Designing a minibinder against a Eubacteriales alpha/beta hydrolase

The target was an alpha/beta hydrolase from Eubacteriales, or possibly one domain of it: MVVPGGGFISNVTDCEGYPAAMKLHKMGYSVFVISYPVGRQLGETEQVKQGQAAARELTQVIRYLTEHQKQFYVNMDDYAIFGFSAGGLMTTAYSFANYEDCCHKNHLPRPKVIFPMYGLDWNIKALPEDKGLAVFSIVGRGDEFGFANVEDKLPELEKVLGKENVSVKIIDGLGHGFGIGYETKVKNWLQEAVSFWEAHR

The starting design was a 78-residue minibinder: MKKDEIPAIFPSKKDFPELFNYDVMKLIAKKSKDKELIEVFEEIEEIYDAFDDDDDDEESTFKELKSLMEEFNKVLLQ

This is the structural model for those sequences.
């Protein structure tokens, strides 16, 4: 599943949606791109709260796909979420901060791997029974939005999930919103992400 | 499937997120027998077929793809 960014004011599907979906599809994956309600439709103005509210949209979509697995030829017991910027906050909220309310209480499968690209919400909680969740992320050191708290929180994430289940790369000279990484130092990141996913399925 | 049956695969609720999946769009276009929908999907398919994993695709290509996805959904929901 691909969740675009846009600061909860738009859906940036042209940079943080369809290009990633097409590359993943050519690698053999079935990919859903989500375009979710933003702004006033979320009922919140603070971005962390907007991410928590928008995480309920992931609950609706994941329930729908789980109920229709045969029609869509998907296996929701083995899926990943790519979240870009604000979409990374939603992904983290669904998988960590609001896991009980979004996923577990609704009897929905949790993702095997998440990719909160330059959008990791570092509100980390210990998961009670499961050490199978893996996290891959890339963030620029110069990214004023995505880099905040990364260095302080990364050791906590590694402690909760185990070092082998966490790959967070901090890149000098990388800005916010690099999408699939074209014309950047990380142009091959999506291929690296798929290798990480296949190692953790 | 008939064009009237296609919306039953996707939720039609105002507040439900829009979903895009290449294989589902291809199936819908093929089964709709709607010439306009098929033509929009064929333009999407041309971009997909030319999409190279080793190329850095242009920003204009990404914007064109987004516009075609919006047009596909517009024609589908008419």
């Amino acid at each position: 599943m691909v969740v675009p960014g846009g600061g909860f004011i738009s859906n940036v599907t042209d940079c943080e949606g369809y290009p990633a979906a097409m590359k993943l599809h050519k690698m053999g994956y079935s990919v859903f791109v989500i375009s979710y309600p933003v702004g006033r439709q979320l009922g919140e103005t603070e971005q962390v709260k907007q991410g928590q509210a928008a995480a309920r949209e992931l609950t609706q979509v994941i329930r729908y796909l789980t109920e229709h697995q045969k029609q869509f030829y998907v296996n929701m017991d083995d899926y990943a979420i790519f979240g870009f910027s604000a979409g990374g906050l939603m992904t983290t909220a669904y998988s960590f901060a609001n896991y009980e309310d979004c996923c577990h209480k609704n009897h929905l499968p949790r993702p095997k791997v998440i990719f909160p690209m330059y959008g990791l919400d570092w509100n980390i909680k210990a998961l009670p029974e499961d050490k199978g969740l893996a996290v891959f992320s890339i963030v620029g050191r110069g990214d004023e939005f995505g880099f905040a708290n990364v260095e302080d929180k990364l050791p906590e994430l590694e402690k909760v999930l185990g070092k082998e289940n966490v790959s967070v790369k901090i890149i000098d000279g990388l800005g916010h919103g690099f999408g699939i990484g074209y014309e950047t130092k990380v142009k091959n990141w999506l291929q690296e992400a798929v290798s990480f996913w296949e190692a953790h399925r | 499937m008939k064009k009237d049956e296609i919306p039953a695969i996707f939720p039609s609720k105002k507040d439900f997120p829009e979903l895009f999946n290449y294989d589902v769009m291809k199936l819908i276009a093929k089964k709709s027998k709607d010439k306009e929908l098929i033509e929009v999907f064929e333009e999407i398919e041309e971009i997909y077929d030319a999409f190279d994993d080793d190329d850095d695709d242009e920003e204009s290509t990404f914007k064109e793809l987004k516009s075609l996805m919006e047009e596909f959904n517009k024609v589908l929901l008419q």

All structures and changes in binding described here came from computation, with nothing measured.

The binder's short strand, residues 18 to 20, paired with a target strand through backbone hydrogen bonds to V33 and S35. The preceding loop lay against target Q60, V61, Y64 and F72. The binder's first two helices met target H25, while its third covered target D14, Y18 and P19.

1. A50S in the second helix and D53E in the following loop made the modelled interaction stronger. Position 50 had no steady contact either way. Binder D53 had only grazed target K23 and K26, whereas E53 formed a salt bridge with K23 and rested against target Y182. Glutamate's extra methylene probably supplied the reach, although neither mutation was tested alone. This mutant became the current lead.

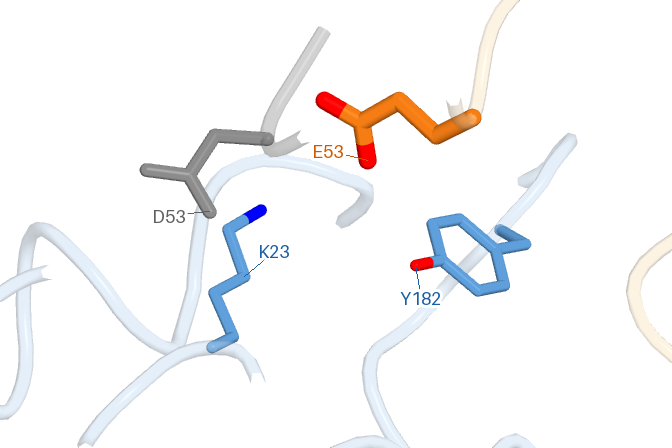
D53E beside target K23 and Y182, with the old binder laid onto the new pose, the old side chain gray, the new one orange and target residues blue. Each close-up shows one of several predicted models, with close polar atoms joined by dashes; a bond that most other predictions lack is treated as absent in the text.

2. P7E in the opening loop and F20L in the strand gave a predicted loss. Binder P7 had leaned on target F72, but glutamate found no steady partner. L20 kept the backbone bond to target V33 and the contact with target Y18, yet no longer packed against V33. Either loss of nonpolar contact could have mattered.

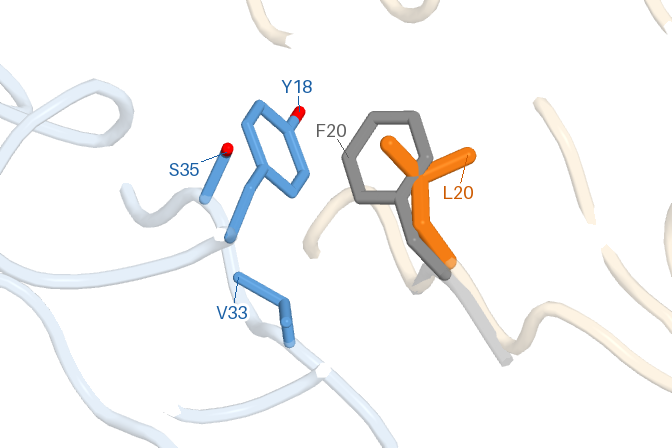
F20L with target Y18, V33 and S35.

3. With P7Y, N21V just after the strand, and E58L and K66A in the third helix, the modelled interaction became much weaker. Binder Y7 lost target F72, while L58 still touched target Y182. Valine could not make binder N21's hydrogen bonds to target S30 and the V31 backbone. Alanine gave up binder K66's salt bridge to target D14 and its bond to the N11 backbone. Stripping two polar anchors was a plausible cause.

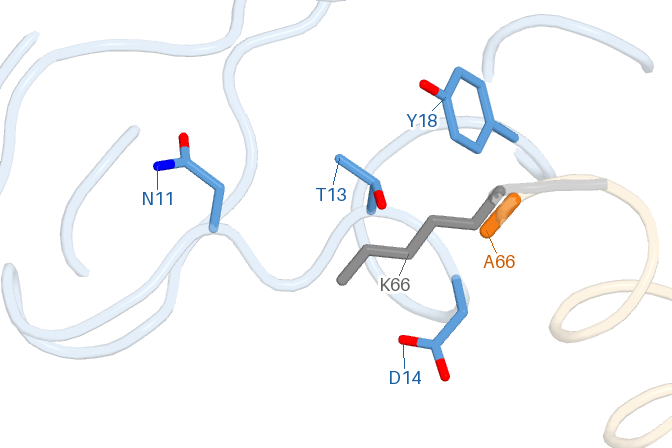
K66A with target N11, T13, D14 and Y18.

4. F20L together with D23L in the first helix produced a large predicted loss. Binder L20 again lost its packing against target V33. L23 lay against target H25 and S30 but lacked the aspartate's hydrogen bond to H25. The drop exceeded that of mutant 2, which shared F20L, hinting that nonpolar contact was a poor substitute for this bond.

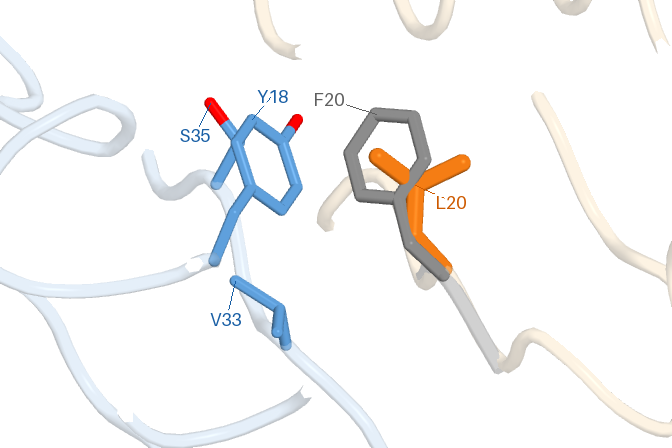
F20L beside target Y18, V33 and S35.

5. F20Y, N21F, V40L in the second helix and F62D in the third weakened the modelled interaction sharply. The pose shifted, binder Y20 lost the strand bond to target V33, and F21 lacked the asparagine's hydrogen bonds. Binder F62 had covered target D14, Y18, P19 and M22; aspartate bonded instead to the target backbone at E16 and Y18, bringing negative charge to an acidic patch. Position 40 stayed out of contact.

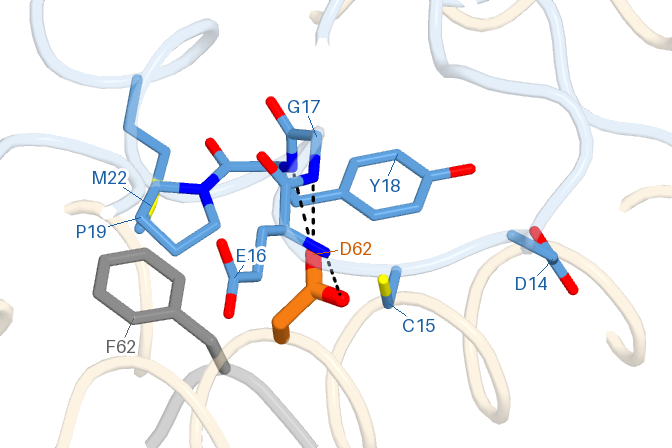
F62D with target residues D14 through P19, and M22.

6. A large predicted loss followed E18D in the strand, N21Q, I47L in the second helix and L65K in the third. The binder could not be placed reliably, leaving no new contacts to interpret. Previously, binder E18 had paired with target S35, I47 had brushed target M22, and L65 had rested on target Y18. Glutamine may have been too long for N21's bonds, and lysine ill suited to a nonpolar contact.

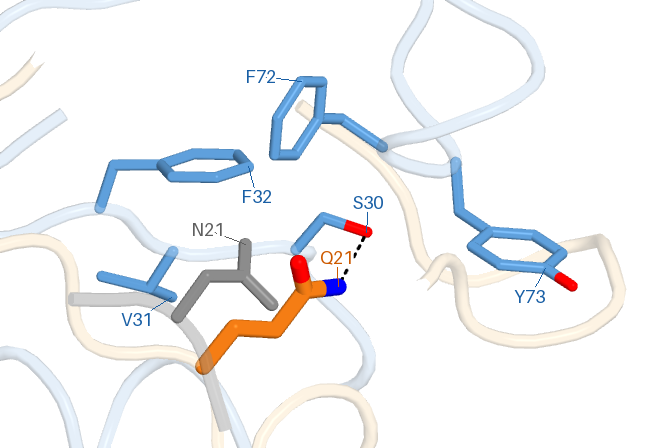
N21Q with target S30, V31, F32, F72 and Y73.

7. I9L and D15K in the opening loop, F20T, and D54E in the loop after the second helix brought a predicted gain. Binder L9 and K15 only skimmed the target, and position 54 still had no steady contact. T20 gave up packing against target V33 but kept the backbone pairing and added a hydrogen bond to target Y18. Threonine suits strands and offers a hydroxyl, making it the likeliest contributor, though it was not isolated. The current lead now carried these four mutations plus A50S and D53E.

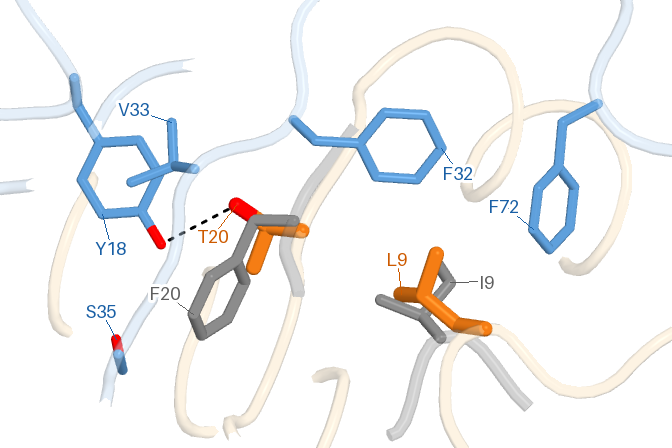
F20T and I9L with target Y18, F32, V33, S35 and F72.

8. S12L and F16A, both in the opening loop, left the modelled interaction weaker. Binder F16 had spread across target Q60, V61 and Y64, a helix face that alanine no longer reached. L12, replacing a serine with no steady contact, just grazed target Q60 and apparently could not make up for the missing ring.

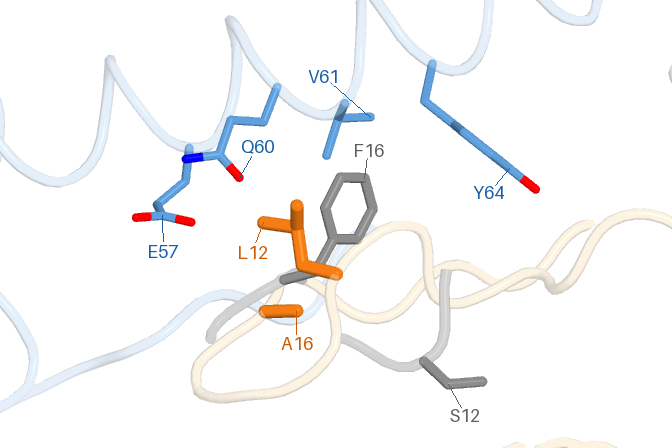
F16A and S12L with target E57, Q60, V61 and Y64.

9. Combining F16H, N21E, Y22K in the first helix and K66R caused a steep predicted loss. No dependable pose emerged. The mutations had altered the binder's aromatic contacts with target Y64 and H25 and both polar anchors, N21 and K66. Glutamate lacks asparagine's hydrogen-bond donor, but the individual effects could not be separated.

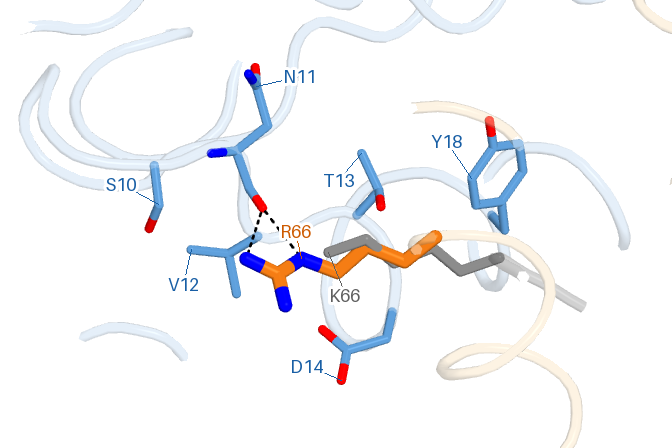
K66R with target residues S10 through D14, and Y18.

10. The modelled interaction got weaker with E18Y and F62M. The new binder tyrosine kept the backbone pairing with target S35 and added a further bond and packing there, while binder M62 touched the same residues as phenylalanine. However, binder F16 moved from target Q60, V61 and Y64 toward S35 and Y36. That displacement may have outweighed the added contacts.

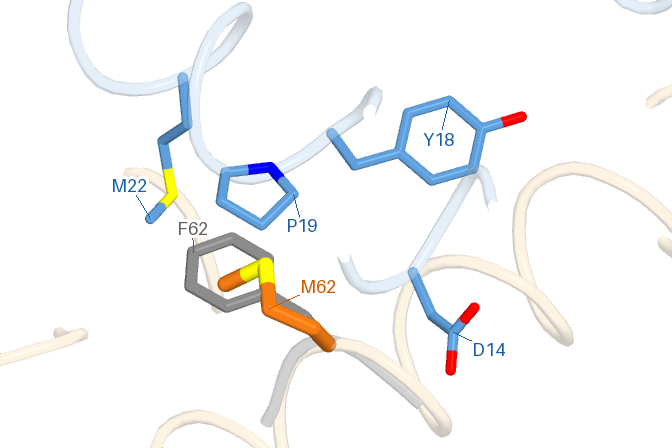
F62M with target D14, Y18, P19 and M22.

11. S12L paired with F62V resulted in a predicted loss. This time binder L12 settled against target Y64 and F72, but the smaller V62 kept only target Y18 and P19, losing D14 and M22. Binder D23 also lost its bond to target H25, and binder P17 left target Y36 and V61. These losses seemed to exceed what the leucine added.

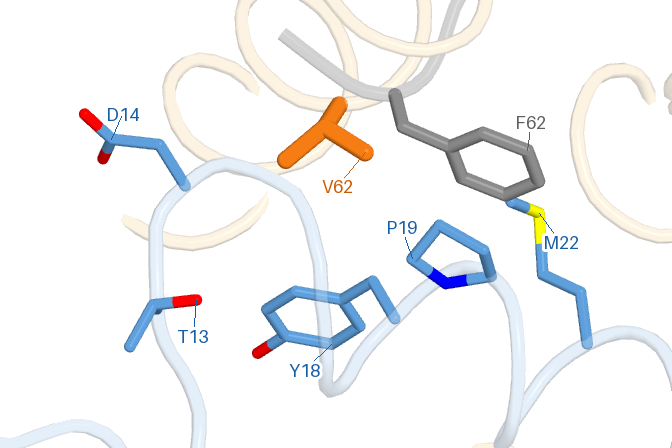
F62V with target T13, D14, Y18, P19 and M22.

12. N21Y and K66R made the modelled interaction far weaker. Again the binder had no trustworthy placement. A bulky tyrosine was unlikely to reproduce binder N21's bonds to target S30 and V31. Arginine retained the charge of binder K66 but perhaps not its fit between target N11 and D14. Either could have been responsible.

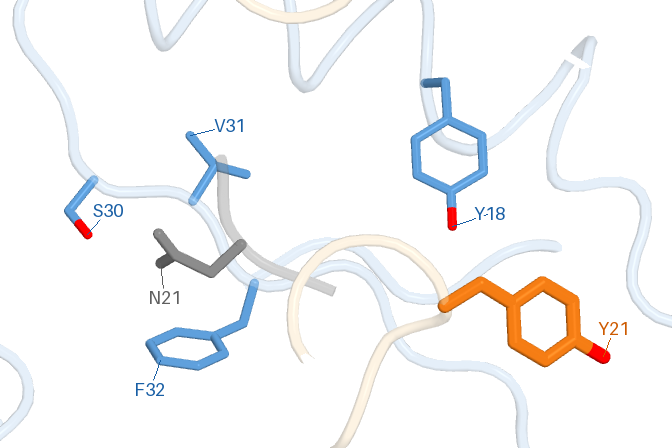
N21Y with target Y18, S30, V31 and F32, the mutant laid onto the earlier design's pose.

13. For V24I in the first helix and L65I, the outcome was a predicted loss. Binder I24 still met target F72, and I65 added target M22 to its contact with Y18. Nearby, though, binder F62 lost target Y18, binder K63 left target D14, and the K66 salt bridge to D14 broke. Isoleucine's branching close to the backbone may have shifted the third helix.

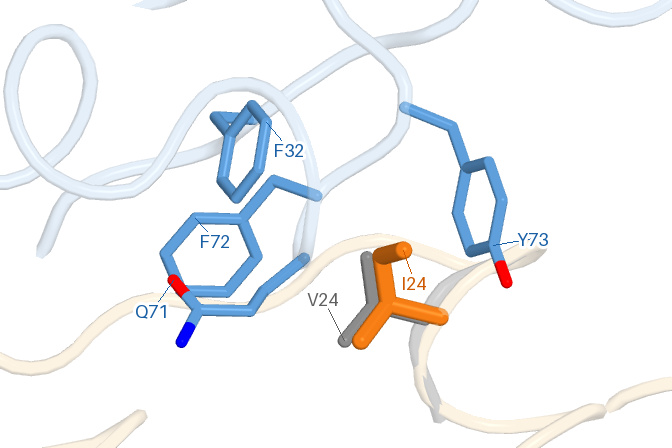
V24I with target F32, Q71, F72 and Y73.

14. F16Y and F62N left the modelled interaction essentially unchanged. Binder Y16 kept target Q60 and Y64 but lost V61. N62 traded the ring's packing on target Y18 and M22 for hydrogen bonds to the target backbone at T13, D14, E16 and Y18, while binder K66 lost its bond to target N11. Gains and losses may have cancelled, and the current lead was retained.

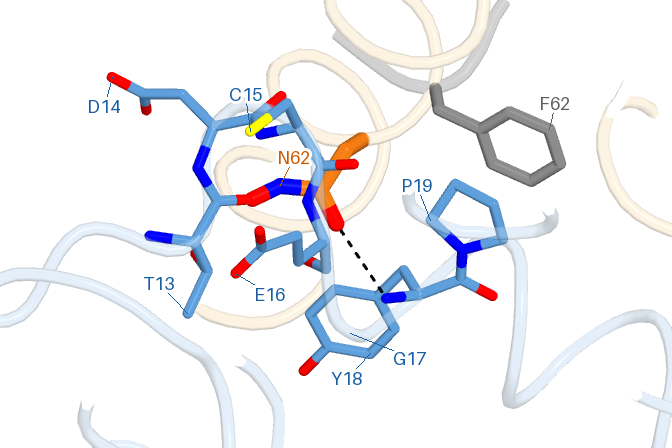
F62N with target residues T13 through P19.

15. T20Y, E53D, E58D and M69F in the third helix led to a large predicted loss. Binder Y20 packed against target V33 but lacked threonine's bond to target Y18, and F69 touched Y18 as methionine had. Both aspartates apparently fell short: binder D53 lost target K23 and Y182, and D58 lost Y182. This agreed with the reach argument from mutant 1.

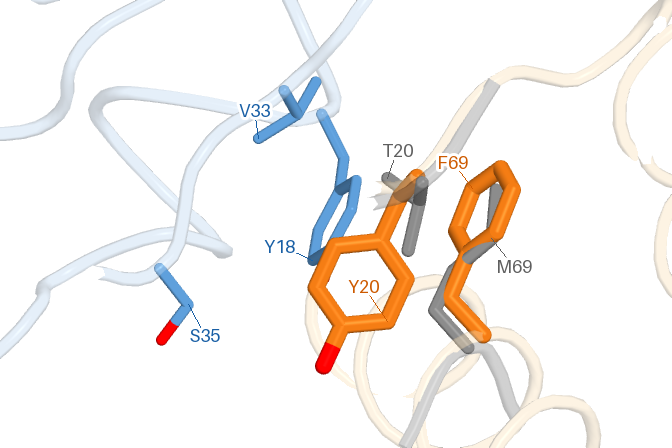
T20Y and M69F with target Y18, V33 and S35.

The best design was mutant 7, carrying I9L, D15K, F20T, A50S, D53E and D54E. Its modelled interaction was much stronger than the starting design's, and its interface was predicted with confidence.

Final sequence: MKKDEIPALFPSKKKFPELTNYDVMKLIAKKSKDKELIEVFEEIEEIYDSFDEEDDDEESTFKELKSLMEEFNKVLLQ

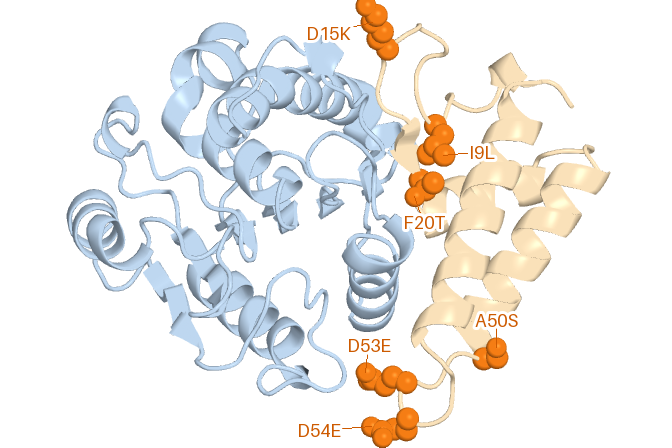
The final complex, with the target pale blue, the binder pale orange and side chains that differ from the start as orange spheres.

Because mutations always came in groups, the preferences at single positions remained inferences. The predictions favored a binder strand paired with target V33 and S35, with threonine at binder position 20 bonding to target Y18. Around it they favored precisely sized polar side chains: binder N21 for target S30 and V31, D23 for target H25, K66 for target N11 and D14, and glutamates at 53 and 58 for the K23 and Y182 region. They also favored an aromatic ring at binder position 16 against target Q60 and Y64, and nonpolar packing from binder L65 and M69 on target Y18. Binder position 62 appeared to accept either phenylalanine or an asparagine bonding to the target backbone.

On the same predictions, the main thing to avoid was replacing binder N21 or K66, since every such mutant suffered a large loss. Shortening the two glutamates, removing the ring at 16, and placing leucine or tyrosine at 20, leucine at 23, or aspartate, valine or methionine at 62 also accompanied weaker modelled binding.